# Tuning an antibody against a bacterial HNH protein

The target was a bacterial HNH domain-containing protein. Its modeled binding site combined a short helix and the loops around it with a second helical stretch, where hydrophobic side chains sat among charged ones.

Target sequence: MSENSGLAIPKPQWKKKRKRHKQSILNTARGTCFLCARLHNDLREKYTEEHHIIFGSGQRDISEAEGLKVDLCLDHHRAGPEAVHNNQEMRELLCRIVQEEYEKSHTREEWMDISRKNYLE

Starting antibody Fv: VH: EVQLVQSGAEVKKPGASVKVSCKASGYTFKYYNIHWVRQAPGQGLEWIGYIYPGDGKTTYRRKFQGRVTMTADTSTSTVYMELSSLRSEDTAVYYCARSNLALLPGVYQYWGQGTLVTVSS VL: DVQVTQSPSSLSASVGDRVTITCRSSQSYPESLANLLLSWYLHKPGKAPQLLIYEASNRASGVPDRFSGSGSGTDFTLTISSLQPEDFATYYCQQISTGSVTFGQGTKVEIK

Predicted complex (target, then binder):
């Protein structure tokens, strides 16, 4: 087996870079809270924070790479009764929504490879 | 499968009230707005309002404010729309309707079968 | 108050014709938001309305390719490229705004 360690010529290597920020696969309008709009028909411009939908070790990178993210206001991100940080049902709701959208152009098998859980059954 | 099943036709006199039900199945009831839309004979579609069953909040078209009341019963997954002080121009087919949460709540993917309300003297 | 105006109010056409219906809203939004707010429905007597186009240009599940939506801002168009017998119906555009929903007055497509 040939082995390349110790080559005199430095091999050009693309440094591993995080993928560029991918746009969310869920349609959003700039400055709106995803859950305010979908649950309450509230399209008003708000301060929002980006929420990566798929949780778990290494899952933030997967959510970013696949666009599995939404913008949420503070009430839906961290503070309110529907906030994803404090509400497991709401976190699972977002997972169901984004899985359904992902599977419009991907297979269930591909979803399971990246998320490890099927939220649609 | 998602289903919205409405109560049967009603005949009412002017000045009375009518209460139409919309029983939902096949999804997690409390997260999805239910909208009501009617069509009077020879007229177009007319939006009435919506309820978010998760907290019971309602929004009504101004024209119906004061005459319409929407409620939700999460134990039976049923939304009710009550219209009071009926007039002959309230004769219409009344529909309940729902979106998918990947879409805005006014995008009606699912419709009830309709309930004919006839107001006659 | 948002007003949504369709044109024409009615039309007569033959099977195979190209049909174009326009929708104009009195409320302007930035293009990316405006597109999220605009949908088209088909309605036949005795049946519930049926979603055809959402987000201005996306066909709903099961809607044939002959239906397409376009436009932006305040001006939107539904096109039926080759009218079929089952397409004789009334068509509605719809705009969503914060706290309300507005339908156009409808366009009746009748067989010639």
């Amino acid at each position: 087996m040939s082995e390349n360690s110790g080559l005199a010529i430095p091999k050009p290597q693309w440094k591993k870079k995080r993928k560029r920020h991918k746009q969310s696969i869920l349609n959003t309008a700039r400055g709106t809270c995803f859950l305010c709009a979908r649950l309450h028909n509230d399209l008003r411009e708000k301060y929002t924070e980006e929420h990566h939908i798929i949780f778990g070790s290494g899952q933030r990178d997967i959510s970013e790479a696949e666009g599995l993210k939404v913008d949420l206001c503070l009430d839906h991100h961290r503070a309110g009764p529907e906030a994803v940080h404090n509400n497991q049902e709401m976190r699972e709701l977002l997972c169901r929504i984004v899985q359904e959208e992902y599977e419009k152009s991907h297979t269930r098998e591909e979803w399971m490879d990246i998320s490890r859980k099927n939220y649609l059954e | 499968e998602v289903q919205l099943v409405q109560s049967g036709a009603e005949v009412k006199k002017p000045g009375a009230s009518v209460k139409v039900s919309c029983k939902a199945s096949g999804y997690t009831f409390k997260y999805y707005n239910i909208h009501w839309v009617r069509q009077a004979p020879g007229q177009g579609l007319e939006w009435i309002g919506y309820i978010y069953p998760g907290d019971g909040k309602t929004t009504y078209r101004r024209k119906f404010q004061g005459r319409v009341t929407m409620t939700a019963d999460t134990s039976t997954s049923t939304v009710y729309m009550e219209l009071s002080s009926l007039r002959s121009e309230d004769t219409a087919v009344y529909y309940c309707a729902r979106s998918n949460l990947a879409l805005l709540p006014g995008v009606y993917q699912y419709w009830g079968q309709g309930t004919l309300v006839t107001v006659s003297s | 108050d948002v007003q949504v105006t369709q044109s024409p109010s009615s039309l007569s056409a033959s099977v195979g014709d190209r049909v174009t219906i326009t929708c104009r809203s009195s409320q302007s939004y930035p293009e990316s938001l405006a597109n999220l707010l605009l949908s088209w429905y088909l309605h036949k007597p005795g049946k519930a309305p049926q979603l055809l186009i959402y987000e201005a240009s996306n066909r709903a599940s099961g809607v044939p390719d002959r239906f397409s939506g376009s436009g932006s801002g305040t001006d939107f168009t539904l096109t039926i490229s080759s009218l079929q017998p089952e397409d004789f119906a009334t068509y509605y555009c719809q705009q969503i705004s914060t706290g309300s929903v507005t339908f156009g007055q409808g366009t009746k497509v009748e067989i010639k």

All structures and outcomes here were computed rather than measured, so read each binding effect as a prediction. Each candidate carried two swaps and was ranked against the baseline, the best design up to that point. H: and L: mark the antibody's heavy and light chains, target residues have no prefix, and numbering is sequential along each chain.

## H:N33F and H:P105I

H:N33 hydrogen-bonded to the backbone of R38 and L39, while H:P105 rested against A37, R38 and N41. Predicted binding held about steady versus the baseline, which stayed in place. Phenylalanine touched R38 and L39, and isoleucine only R38, so new packing may have offset the lost bonds.

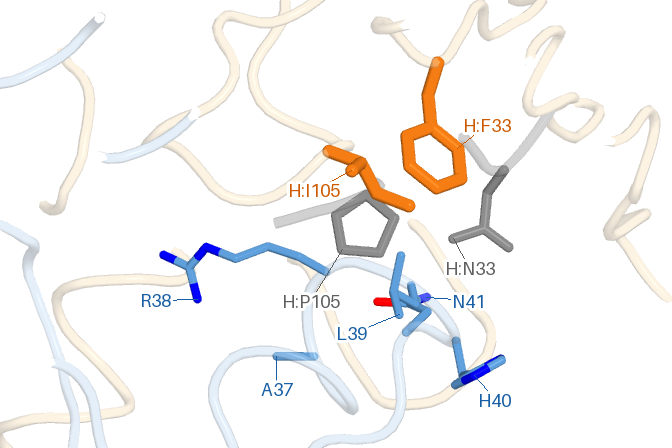
H:N33F and H:P105I near A37 through N41, with old side chains gray, new ones orange and target residues blue. Throughout, dashed lines are the polar contacts of just the one model drawn; a bond that most other predictions lack is treated as absent in the text.

## H:Y31E and H:L101V

H:Y31 hydrogen-bonded to E89 and lay against M90 and L93; H:L101 touched R38, L39, L93 and I97. The swaps made predicted binding weaker. Glutamate formed a salt bridge with R96 but left M90, and valine gave up L39 and L93. The new charge pair apparently could not repay the thinner hydrophobic coverage.

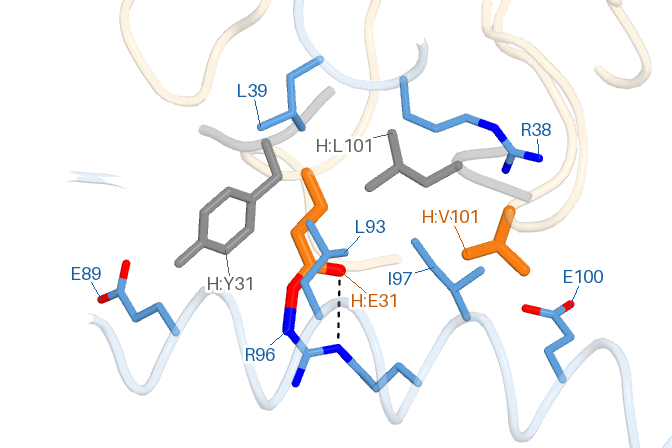
H:Y31E and H:L101V near L39, L93, R96 and I97.

## H:L104F and L:G99K

H:L104 nestled against A37, R38 and L43, and L:G99 shared a backbone hydrogen bond with N41. Relative to the baseline, the modeled interaction was about as strong, and neither swap was kept. Both new residues preserved those contacts, probably because phenylalanine is also hydrophobic and a backbone bond needs no particular side chain.

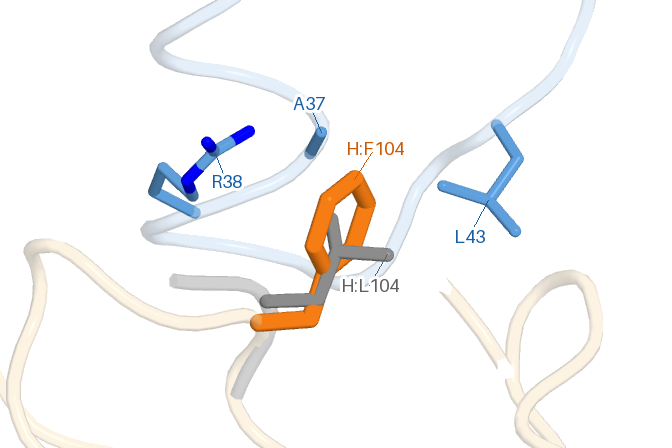
H:L104F beside A37, R38 and L43.

## H:L101K and H:P105M

H:L101 covered R38, L39, L93 and I97, while H:P105 met A37, R38 and N41. This pair was expected to weaken binding greatly. Lysine traded its packing for a salt bridge with E101, close to the like charge of K104, and methionine touched only R38. Abandoning the hydrophobic patch was a likely cost.

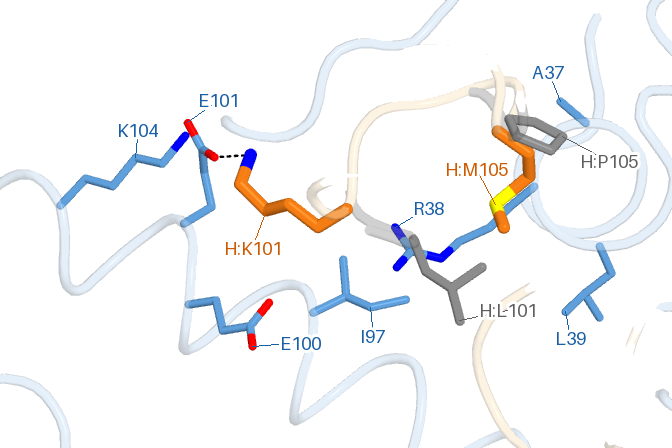
H:L101K and H:P105M near R38, I97, E101 and K104.

## H:L104T and L:T98I

H:L104 sat against A37, R38 and L43, and L:T98 hydrogen-bonded to the L43 backbone. With these swaps, predicted binding weakened sharply. No reliable structure emerged, though threonine offers less hydrophobic surface than leucine, and isoleucine has no hydroxyl to bond with.

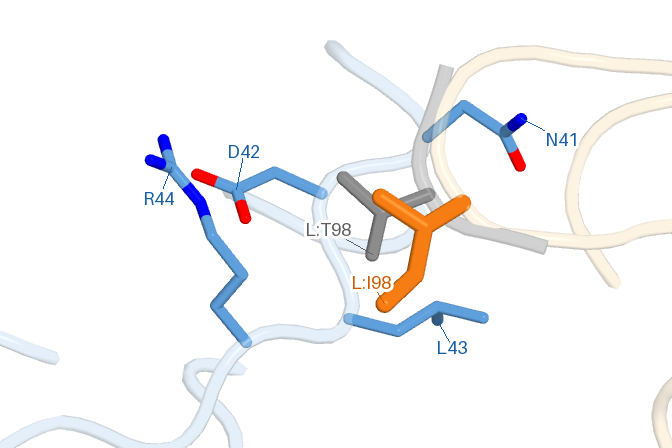
L:T98I beside N41, D42, L43 and R44.

## H:Y31R and L:T98Y

H:Y31 engaged E89, M90 and L93, while L:T98 held the L43 backbone. Computed binding deteriorated badly versus the baseline. The complex was too uncertain to read contacts from. Arginine may have suited the hydrophobic patch poorly, or tyrosine may have crowded the loop.

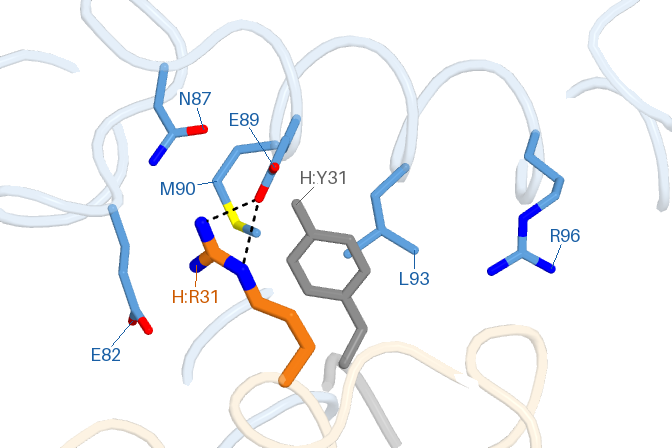
H:Y31R near E89, M90, L93 and R96.

## H:L104Y and L:I96L

H:L104 contacted A37, R38 and L43, whereas L:I96 only grazed N41 and L43. The swaps made predicted binding stronger, and this candidate became the baseline.

Tyrosine kept all three contacts and added a hydrogen bond to R38. Leucine, which branches farther from the backbone than isoleucine, settled against N41 and L43. Since phenylalanine at H:104 had appeared in a neutral pair, the hydroxyl may have mattered, but the closer light-chain fit could equally explain the gain.

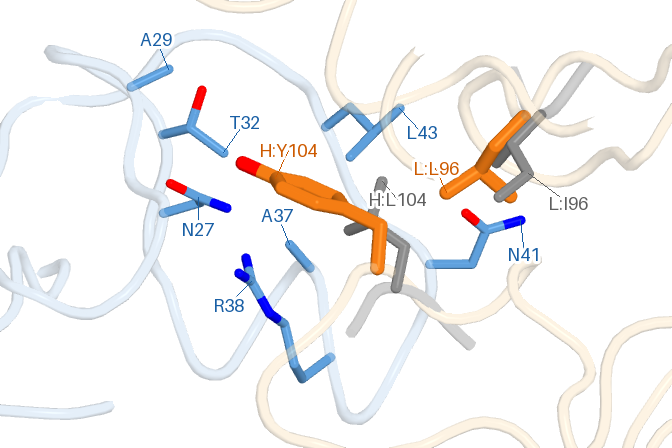
H:L104Y and L:I96L near A37, R38, N41 and L43.

## H:L101Y and H:L103F

Both leucines hydrogen-bonded to R38 through their backbones, and H:L101 also leaned on R38, L93 and I97. Relative to the new baseline, the modeled interaction was far weaker. There was no dependable pose to inspect, but two larger rings might have distorted the CDR-H3 loop around R38.

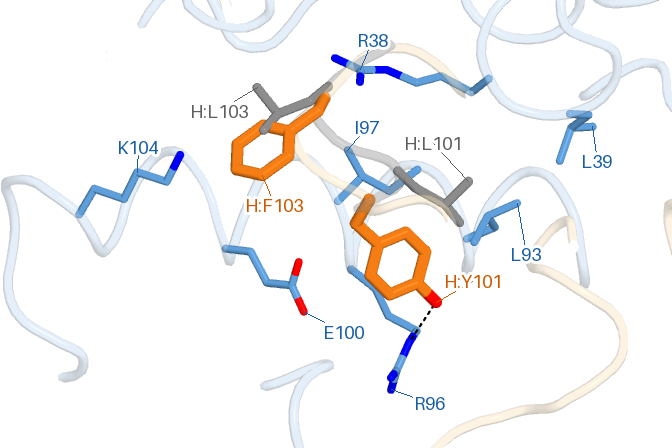
H:L101Y and H:L103F near R38, L39, L93 and I97.

## L:L37R and L:S97Y

L:L37 touched L43, and the backbone of L:S97 bonded to N41. These swaps were expected to weaken binding severely. The antibody could not be placed with confidence, so a charge beside L43 and extra bulk near N41 remained only possible causes.

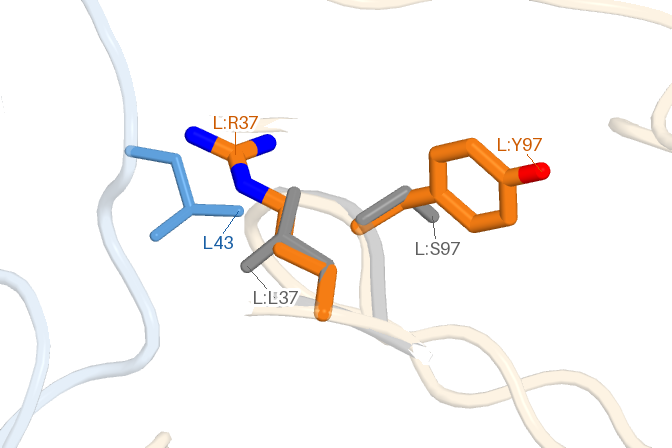
L:L37R and L:S97Y near L43, with the variant laid onto the earlier design's pose.

## H:Y104R and L:S100G

H:Y104 lay against A37, R38 and L43 and hydrogen-bonded to R38; L:S100 just brushed N41. With this pair, predicted binding fell steeply. The new contacts were unresolved, although arginine could have repelled R38, and glycine could have loosened CDR-L3.

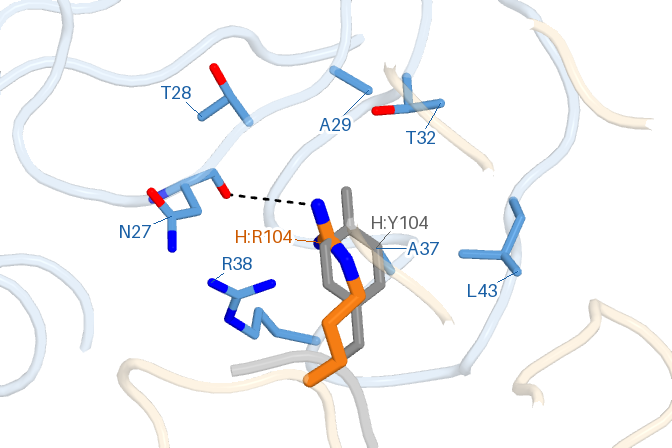
H:Y104R near A37, R38 and L43.

## H:Y104L and H:P105L

H:Y104 and H:P105 both pressed on A37 and R38, with the tyrosine also bonding to R38 and reaching L43. Modeled binding dropped far below the baseline. H:L104 now only skimmed A37 and R38, while H:L105 touched N41. Leucine had fitted at H:104 in the starting design, so losing the rigid proline next door may have shifted the loop.

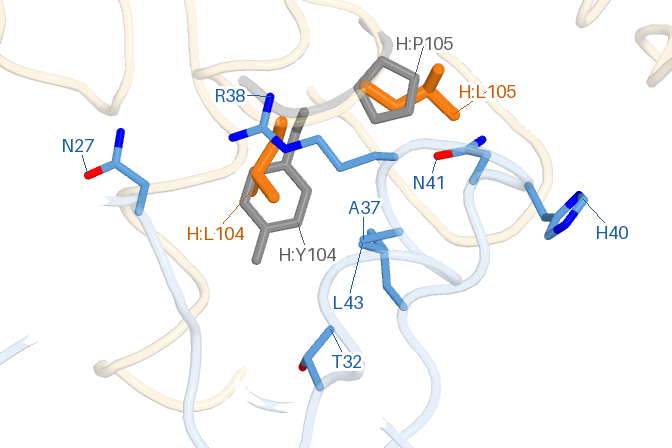
H:Y104L and H:P105L near A37, R38, N41 and L43.

## H:A102M and H:P105W

The H:A102 backbone bonded to R38, and H:P105 met A37 and R38. The swaps made computed binding weaker. Those contacts survived, with methionine also reaching E100 and tryptophan L43. However, H:L101 lost its bond to R38 and its contact with I97, suggesting that the added bulk displaced a useful neighbor.

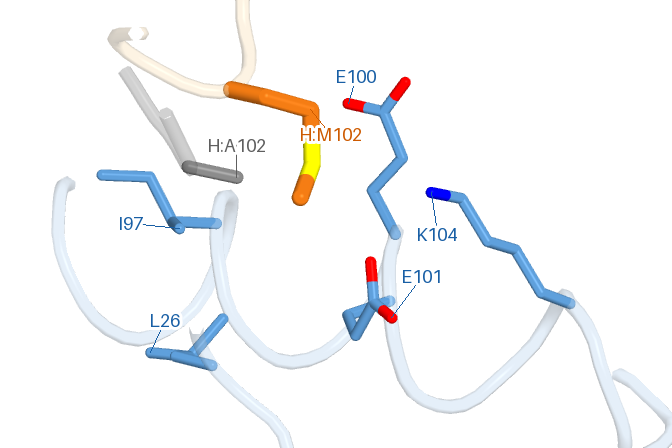
H:A102M near I97, E100, E101 and K104.

## H:Y52V and H:L101F

H:Y52 rested on L39, while H:L101 engaged R38, L93 and I97. Compared with the baseline, the predicted interaction was weaker. Phenylalanine kept the leucine's contacts and added L39, but valine scarcely reached L39. Shortening H:52 seemed the likelier cause, though neither swap was tested alone.

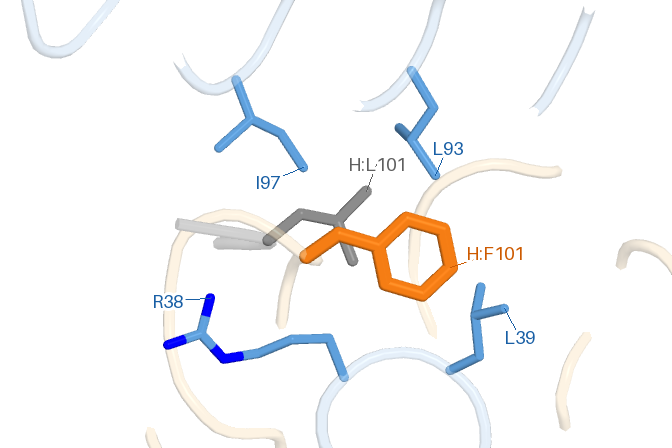
H:L101F beside R38, L39, L93 and I97.

## H:Y31W and L:G99T

In this baseline, H:Y31 touched L93 and R96, and L:G99 made its backbone bond with N41. The pair was expected to improve binding, and both swaps were carried forward.

Tryptophan spread across E89, M90 and L93, while threonine retained the backbone bond. Elsewhere, H:D55 no longer sat close to the like-charged E82. Broader coverage of the helix and reduced repulsion may both have contributed.

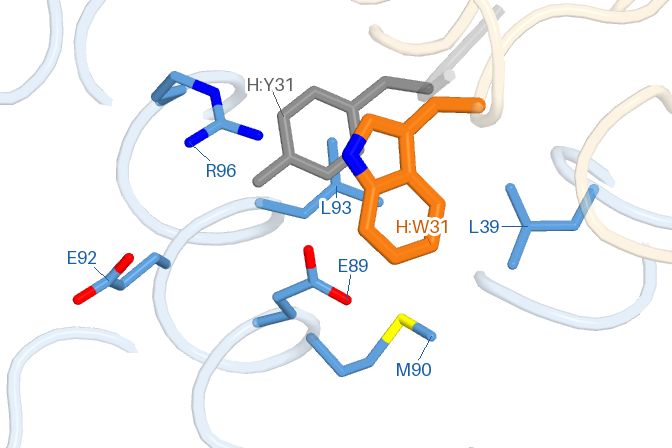
H:Y31W near E89, M90, L93 and R96.

## H:K30Y and L:T98I

H:K30 formed a salt bridge with E89, and L:T98 bonded to the L43 backbone. With these swaps, modeled binding weakened. Tyrosine hardly met E89, isoleucine lay against L43 and R44 without the hydrogen bond, and L:T99 lost its bond to N41. Extra packing apparently failed to replace the polar links.

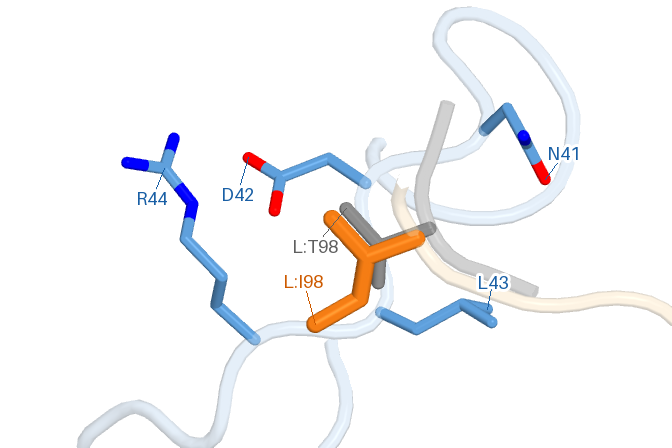
L:T98I near N41, D42, L43 and R44.

## L:Y54N and L:T99N

The framework residue L:Y54 had no consistent target contact, and L:T99 bonded backbone to backbone with N41. Predicted binding stayed roughly level, so the baseline was retained. The contacts were unchanged, suggesting that neither side chain contributed much directly.

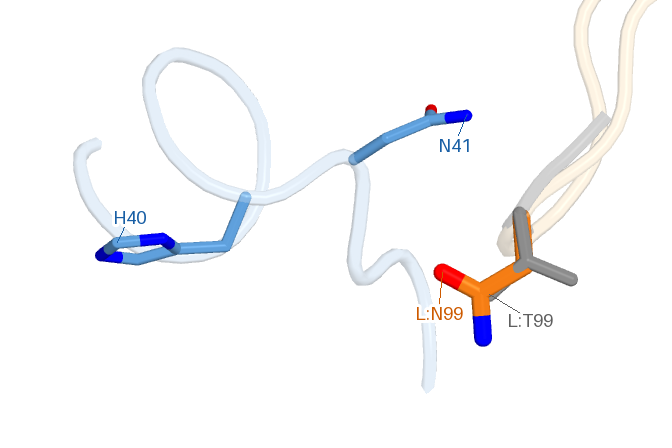
L:T99N beside H40 and N41.

## H:W31F and H:N33L

H:W31 covered E89, M90 and L93, while H:N33 hydrogen-bonded to the L39 backbone. The swaps made predicted binding stronger, and both were kept.

Phenylalanine preserved the tryptophan's contacts and added L39, which H:L33 and H:L101 now touched too. H:Y50 and H:Y52 gained hydrogen bonds to N41 and E82, respectively, although H:Y50 lost its bond to H40 and L:T99 its bond to N41. Surrounding L39 with nonpolar side chains plausibly outweighed the losses.

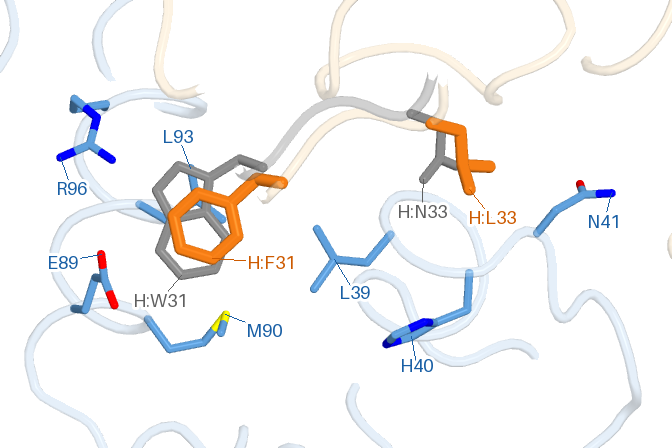
H:W31F and H:N33L near L39, E89, M90 and L93.

## The resulting design and what the predictions favored

That last candidate was the best overall, with predicted binding far better than the start's. It carried H:Y31F, H:N33L, H:L104Y, L:I96L and L:G99T.

Final sequence: VH: EVQLVQSGAEVKKPGASVKVSCKASGYTFKFYLIHWVRQAPGQGLEWIGYIYPGDGKTTYRRKFQGRVTMTADTSTSTVYMELSSLRSEDTAVYYCARSNLALYPGVYQYWGQGTLVTVSS VL: DVQVTQSPSSLSASVGDRVTITCRSSQSYPESLANLLLSWYLHKPGKAPQLLIYEASNRASGVPDRFSGSGSGTDFTLTISSLQPEDFATYYCQQLSTTSVTFGQGTKVEIK

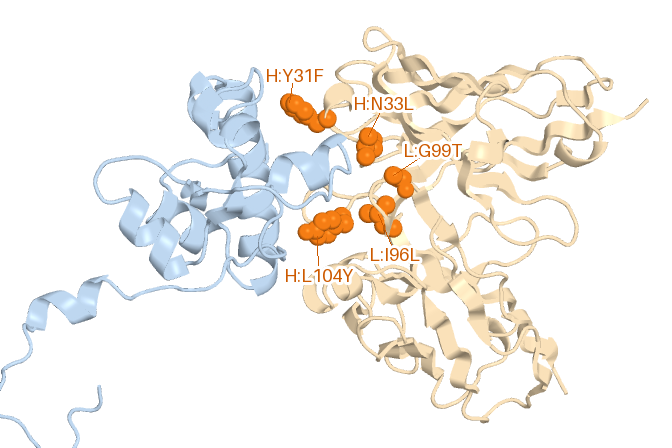
The whole final complex, with the target pale blue, the antibody pale orange and side chains that differ from the start as orange spheres.

Because the swaps came in pairs, preferences at single positions remained inferences. Over L39, M90, L93 and I97, the predictions favored hydrophobic coverage: an aromatic ring at H:31 and leucines at H:33 and H:101. Around R38, they favored a CDR-H3 whose backbone bonded from H:101 through H:103, followed by tyrosine at H:104 and proline at H:105.

At N41 and L43, the preferred design used leucines at L:37 and L:96, with hydrogen bonds from H:Y50, L:T98 and the L:S97 backbone. It also kept the H:K30 salt bridge with E89 and the H:Y52 ring against L39. L:99 tolerated several side chains.

The predictions argued against putting charges at H:31, H:101, H:104 or L:37, shrinking H:52 or H:104, replacing L:T98, or adding two bulky residues to CDR-H3 at once. They favored snug nonpolar packing around L39 and L43 within a network of hydrogen bonds to R38 and N41.